# Tuning a minibinder against a type 12 methyltransferase

The target is a type 12 methyltransferase from Myxococcota, or possibly one domain of it. Its binding site spans helices and loops, with hydrophobic side chains and several arginines.

Target sequence: MPPRAARRRPARSIDPSATATSARRASPDAPGRFDAAYYRRHYRGKDRVHSAAEIARLASGVCGLAGWLGVEVRSVLDVGAGTGLWRSWLRRHRPAVAYRSVDVSPYACARYGHELRDISRWRARERFDLVVCHGVLHYLDDRAAARAIDNLGAMCRGLLYLEVITRGDLETVVDLERTDTAMHRRTGAWYRRRLARHFVQVGAGLWAARRAGLPFYELEAARG

Starting binder, 63 residues: MIKLKIMEIDDELIIYIYKKDENDKDIDDIDDVDIDNYLAVIILKKVGDGYKLKKYVEFKPID

Predicted structure:
């Protein structure tokens, strides 16, 4: 049996909401959703959402496949960068790569060194060979998520790595006890339709910018 | 006008500095502050009976 590479991991961001109808507000002791308490609870210790080792495997795989597909990754935009695990890996393994990170949490930006930006209302002036957007879009309402997708498309020259939880994921693969379900529950089709304006779906969270003009064998990417 | 919201979590004191919206609502909940209104964050670490500056970050405006 292959190790964890052949299985989808449950998404996890904060304490699981036991019921979908009761996940309304942060506790009285945590006035902001993505505040310091959130980050200490969920990005430190054994119950954290993703380990540095897990992100290292992802980053290595994404960068390796990018090269295979004809994308030389010289610049990265990390959207929703959180505790900066992509930065740490890139500094160690690809130090020549230009890196920018953005997050909506003032705490995360101060603590881990990101620009305070909302991807639904902001786009950089430059384009990036790789854009990473991990665990962001499902927290945005429909209009904001659509704007964010357009901004990701405008800033992506090569590949997008996208992690987003759909309604179907919540019904099938997500560990509801370990996942914050206070999110917008949209279908995969909703996302695919909007992403398709800018990208071709490669798979495993990878999307190729249409402007990159990458040639794909018939089975390397979804028909788009 | 400039407002502060202060949180203490573990051995850190976090001070959020933001400007008040002209809507004049009491914004004590961090979730209610528009991201564009945040000016800075200060993180202090508790050391003995006092605090030591750990981080001070001012946020740049959008181009």
């Amino acid at each position: 049996m292959p190790p964890r590479a052949a299985r989808r991991r449950p998404a996890r961001s904060i304490d699981p909401s036991a019921t979908a109808t009761s996940a309304r507000r942060a506790s009285p002791d945590a006035p902001g959703r993505f505040d310091a308490a959130y980050y200490r609870r969920h990005y430190r210790g054994k119950d954290r959402v993703h380990s540095a080792a897990e992100i290292a495997r992802l980053a290595s795989g994404v960068c390796g496949l990018a090269g295979w597909l004809g994308v030389e990754v010289r610049s990265v935009l990390d959207v929703g960068a959180g505790t900066g695990l992509w930065r740490s890996w890139l500094r160690r393994h690809r130090p020549a790569v230009a890196y920018r990170s953005v997050d909506v949490s003032p705490y995360a930006c101060a603590r881990y060194g990101h620009e305070l930006r909302d991807i639904s209302r902001w786009r950089a002036r430059e384009r990036f060979d790789l854009v990473v957007c991990h665990g962001v879009l499902h927290y945005l309402d429909d209009r904001a998520a659509a704007r964010a997708i357009d901004n990701l498309g405008a800033m992506c020259r090569g590949l997008l790595y996208l992690e987003v939880i759909t309604r179907g994921d919540l019904e099938t693969v997500v560990d509801l006890e370990r996942t914050d379900t206070a999110m917008h529950r949209r279908t995969g089709a909703w996302y695919r339709r909007r992403l398709a304006r800018h990208f071709v779906q490669v798979g495993a969270g990878l999307w190729a910018a249409r402007r990159a003009g990458l040639p794909f064998y018939e089975l390397e990417a979804a028909r788009g | 006008m400039i407002k502060l919201k202060i949180m203490e979590i573990d051995d850190e004191l976090i001070i959020y500095i933001y400007k008040k919206d002209e809507n004049d609502k009491d914004i004590d909940d961090i979730d209610d502050v528009d991201i564009d209104n945040y000016l800075a964050v200060i993180i202090l670490k508790k050391v003995g009976d006092g605090y030591k500056l750990k981080k001070y970050v001012e946020f740049k405006p959008i181009d």

Nothing here is measured in a lab: every structure and every outcome is a computed prediction.

## Step 1: Y16F

Problem: Binder Tyr16, in strand 2, rests against target Pro106 and Tyr107. Should I expect Y16F to leave binding intact, or change it?

Solution: Change it, for the better, the prediction says. Phe16 keeps both contacts and reaches target Tyr39 as the pose shifts. Shedding the hydroxyl probably suits these hydrophobic neighbours. This design becomes the current lead.

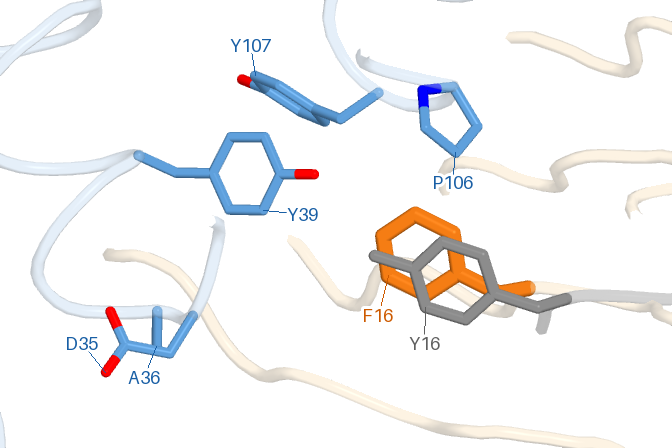
Y16F (old side chain gray, new orange) with target Asp35, Ala36, Tyr39, Pro106 and Tyr107 in blue. Dashes in these pictures mark polar contacts in a single prediction; the discussion ignores those that don't recur across predictions.

## Step 2: F59I

Problem: Binder Phe59, in a loop, touches target Pro106, Cys109 and Leu116. Is F59I likely to strengthen binding?

Solution: No, it is predicted to weaken it greatly. Ile59 reaches only target Leu116, suggesting that it is too small to span the patch. Phe59 stays.

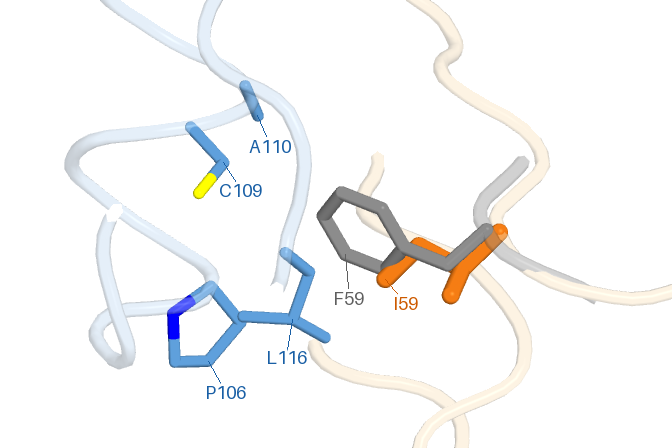
F59I with target Pro106, Cys109, Ala110 and Leu116.

## Step 3: E8R and D10E

Problem: Binder Glu8, in strand 1, grazes target Ala36 and Arg40, while loop residue Asp10 forms salt bridges with target Arg40 and Arg44. Are E8R and D10E together neutral for binding?

Solution: Yes, neutral as modelled. Arg8 remains peripheral, and Glu10 pairs only with target Arg44, so one bridge may be enough here. Neither change is kept.

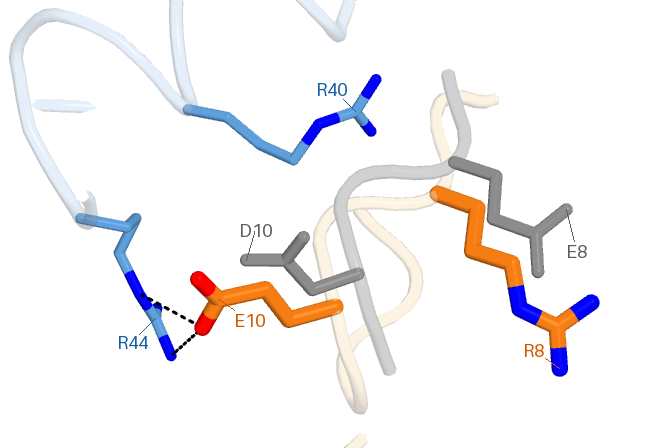
E8R and D10E with target Arg40 and Arg44.

## Step 4: Y38V

Problem: Binder Tyr38, in a loop, leans on target Pro106. Should I expect Y38V to leave binding intact, or change it?

Solution: Leave it intact, by prediction. Val38 touches target Pro106 and Leu116, so the aromatic ring appears dispensable. The current lead stands.

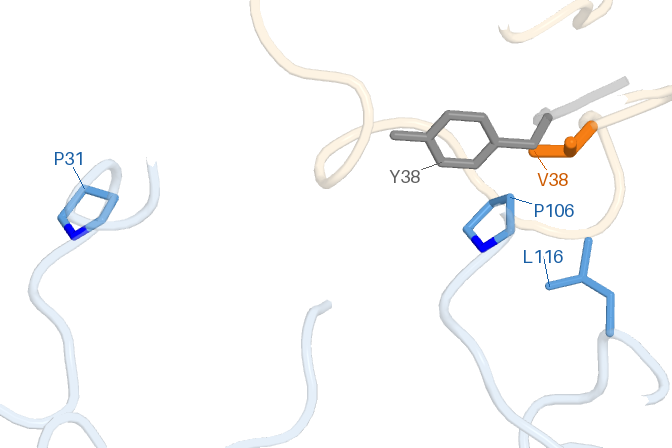
Y38V with target Pro31, Pro106 and Leu116.

## Step 5: D29S

Problem: Binder Asp29 sits in a loop without a lasting target partner. Is D29S likely to strengthen binding?

Solution: No, it is predicted to be neutral. Ser29 finds no partner either, which probably explains the result. The change is dropped.

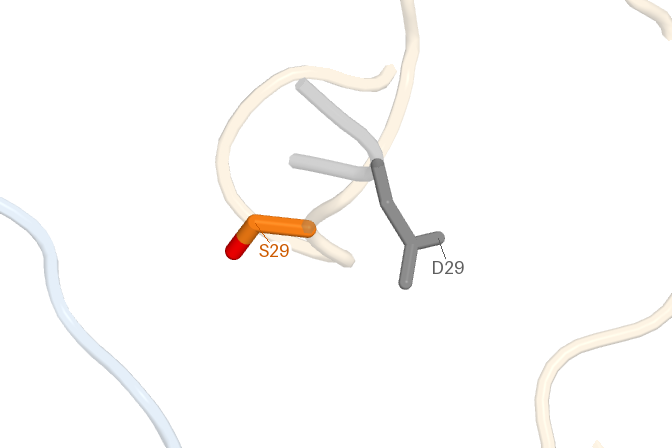
D29S, with the old binder laid onto the new pose and no target residue near enough to draw.

## Step 6: I14K and D32Y

Problem: Binder Ile14, in strand 2, lies against target Tyr107, and loop residue Asp32 brushes target Ser27. Are I14K and D32Y neutral as far as binding goes?

Solution: No, they are computed to be severely detrimental, and the binder can no longer be placed reliably. A charge at a hydrophobic contact is a plausible cause, though Tyr32 may contribute. Both are discarded.

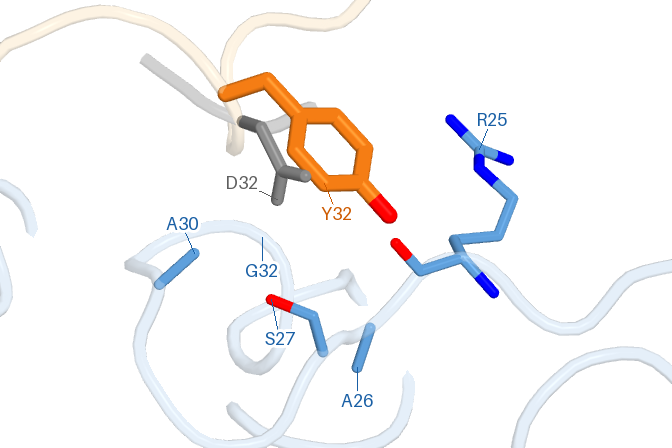
D32Y, laid onto the earlier design's pose, with target Arg25, Ala26, Ser27, Ala30 and Gly32.

## Step 7: D10A and F59W

Problem: In the binder's loops, Asp10 pairs with target Arg40 and Arg44, and Phe59 covers target Pro106, Cys109 and Leu116. Should I expect D10A with F59W to leave binding intact, or change it?

Solution: Change it, for the worse, in the prediction. Ala10 loses both salt bridges, while Trp59 keeps the old ring's partners. Either lost charge pairing or added bulk could be responsible. Neither change is kept.

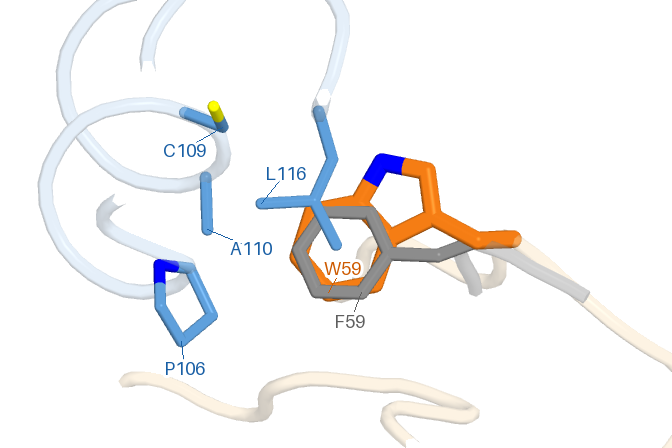
F59W with target Pro106, Cys109, Ala110 and Leu116.

## Step 8: D32E and K54F

Problem: Binder Asp32 skims target Ser27 from its loop, and Lys54, in strand 4, sits near the likewise positive target Arg111. Are D32E and K54F likely to strengthen binding?

Solution: Yes, that is the prediction. Phe54 lies against target Arg111, while Glu32 has no stable contact. Replacing charge repulsion with aromatic packing is the likelier explanation, but this step cannot separate the changes. Both enter the current lead.

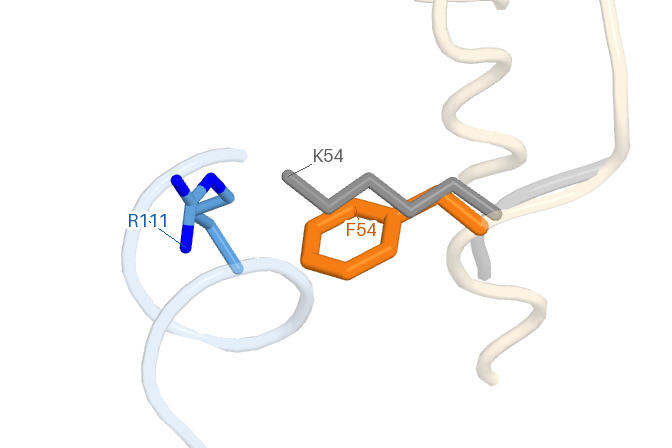
K54F with target Arg111.

## Step 9: I14S and D34E

Problem: Binder Ile14 contacts target Tyr107 from strand 2, and loop residue Asp34 forms a salt bridge with target Arg121. Are I14S and D34E neutral for binding?

Solution: No, they are predicted to be detrimental. Glu34 preserves the bridge, but Ser14 hardly reaches target Tyr107. Lost hydrophobic packing may be the cause, although neither change is tested alone. The current lead stands.

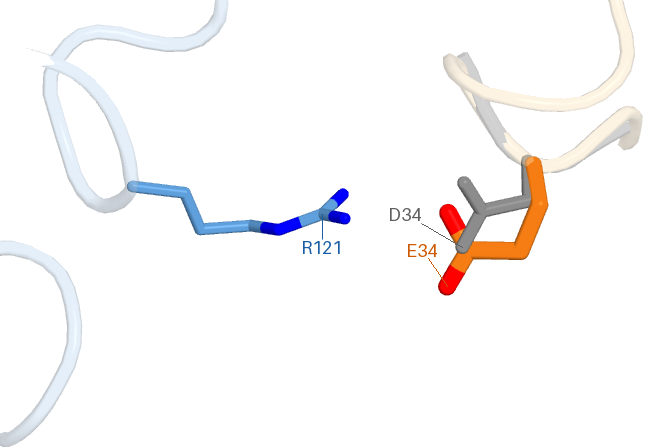
D34E with target Arg121.

## Step 10: Y38I

Problem: In the current lead, loop residue Tyr38 touches target Pro106 and Leu116. Should I expect Y38I to leave binding intact, or change it?

Solution: Change it, for the better, as modelled. Ile38 has the same partners, so contacts alone do not explain the gain. Since valine is neutral, isoleucine's extra carbon may give a snugger fit. Y38I joins the current lead.

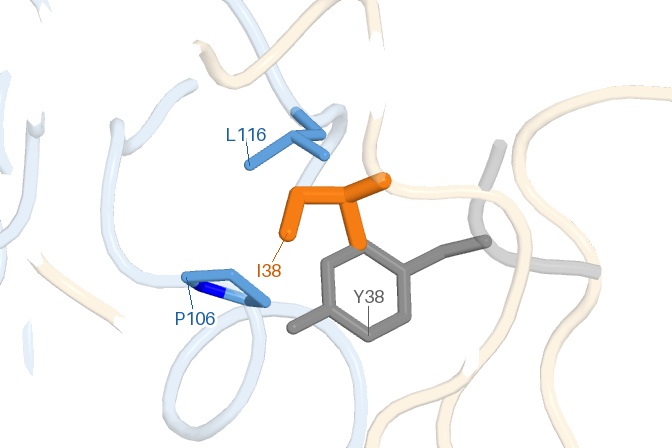
Y38I with target Pro106 and Leu116.

## Step 11: E32K and D36P

Problem: Binder loop residue Glu32 has no regular partner, while nearby Asp36 forms a salt bridge with target Arg121. Are E32K and D36P likely to strengthen binding?

Solution: No, they are expected to weaken it. Neither new residue holds a target contact. The lost bridge, proline's rigid backbone or the charge reversal could each matter. Both changes are dropped.

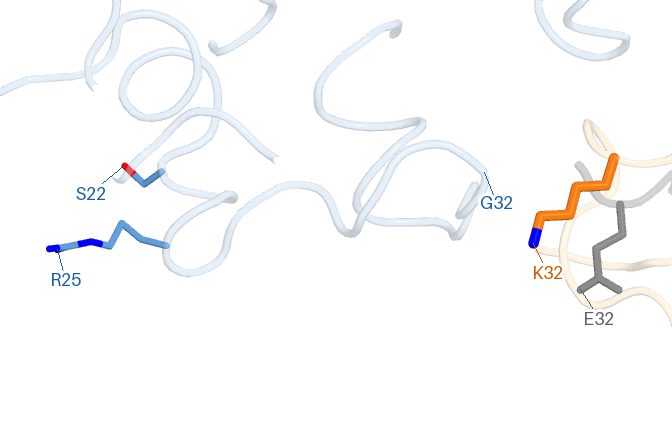
E32K with target Ser22, Arg25 and Gly32.

## Step 12: D29L

Problem: Binder loop residue Asp29 now grazes target Asp35. Is D29L a neutral change as far as binding goes?

Solution: Yes, neutral by computation. Leu29 settles against target Asp35, but a hydrophobic side chain probably gains little from a charged partner. Asp29 stays.

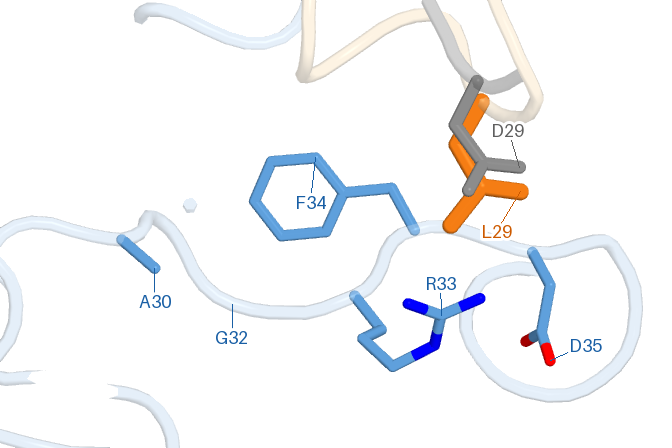
D29L with target Ala30, Gly32, Arg33, Phe34 and Asp35.

## Step 13: I14L and I43V

Problem: Binder Ile14, in strand 2, meets target Tyr107, and Ile43, in strand 3, meets target Tyr107, Ala110 and Arg111. Should I expect I14L with I43V to leave binding intact, or change it?

Solution: Change it, much for the worse, the prediction says. Leu14 still touches target Tyr107, but Val43 loses its contacts. Valine may be too short, though Leu14 could share the blame. Neither is kept.

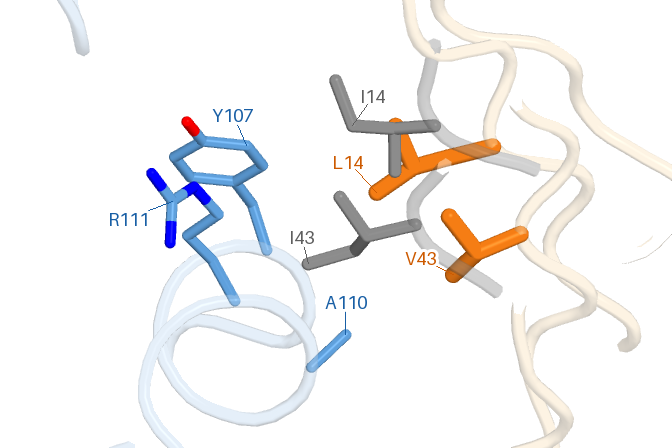
I14L and I43V with target Tyr107, Ala110 and Arg111.

## Step 14: I38L

Problem: Binder loop residue Ile38 rests on target Pro106 and Leu116. Is I38L likely to strengthen binding?

Solution: No, it is predicted to weaken it. Leu38 touches the same residues, so the contacts offer no explanation. With size unchanged, the position of the branch probably matters. Ile38 stays.

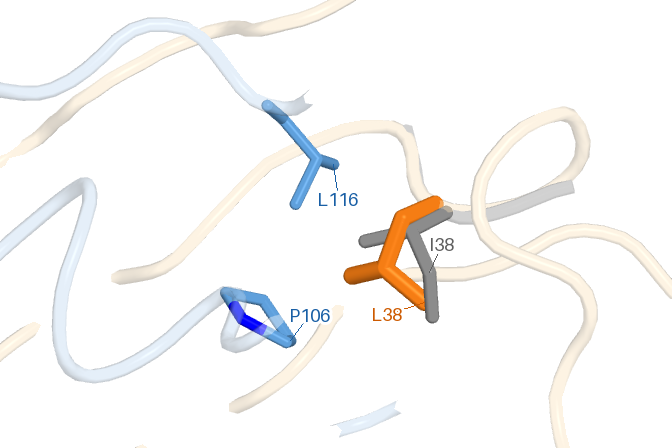
I38L with target Pro106 and Leu116.

## Step 15: I43D

Problem: From strand 3, binder Ile43 presses against target Tyr107, Ala110 and Arg111. Is I43D neutral for binding?

Solution: No, it is computed to be highly detrimental. Asp43 makes no lasting contact, even with target Arg111. Like the valine result, this suggests a need for hydrophobic reach. The change is discarded.

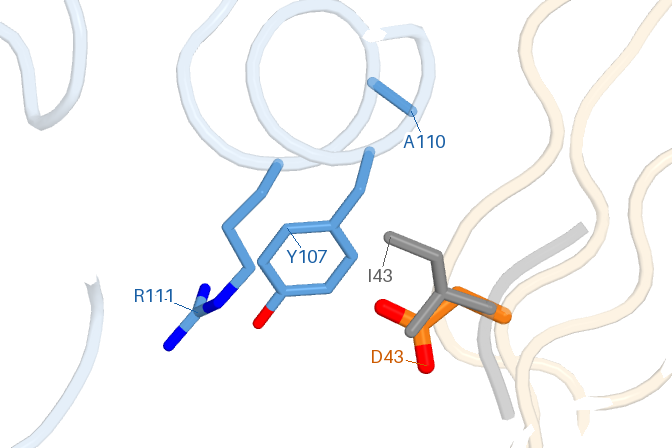
I43D with target Tyr107, Ala110 and Arg111.

## What this target wants

The best design comes from step 10 and carries Y16F, D32E, Y38I and K54F. Its predicted binding is far better than the starting design's, with a confidently modelled interface.

Final binder: MIKLKIMEIDDELIIFIYKKDENDKDIDDIDEVDIDNILAVIILKKVGDGYKLFKYVEFKPID

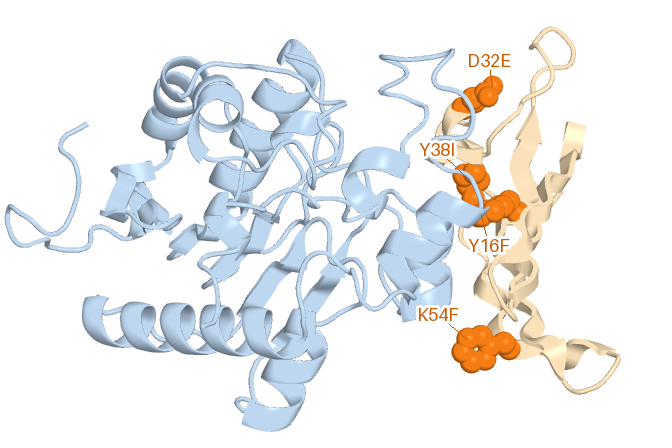
The final complex, with the target pale blue, the binder pale orange and the changed side chains as orange spheres.

The predictions favor a closely fitted hydrophobic face over target Pro106, Tyr107, Ala110 and Leu116. On the binder, that means phenylalanine at 16 and 59 and isoleucine at 14, 38 and 43. Binder Ile35, Val41 and Val57 also make contact there but are untested.

Around that face, they favor designs with acidic binder residues at 10, 34 and 36, facing target Arg40 and Arg121, and with phenylalanine rather than lysine at 54, beside target Arg111. The evidence for these positions, and for 14, comes only from paired changes.

They disfavor polar or shorter side chains at binder positions 14 and 43, and isoleucine at 59. Even conservative swaps deserve caution: leucine in place of Ile38 lowers predicted binding while keeping the same partners.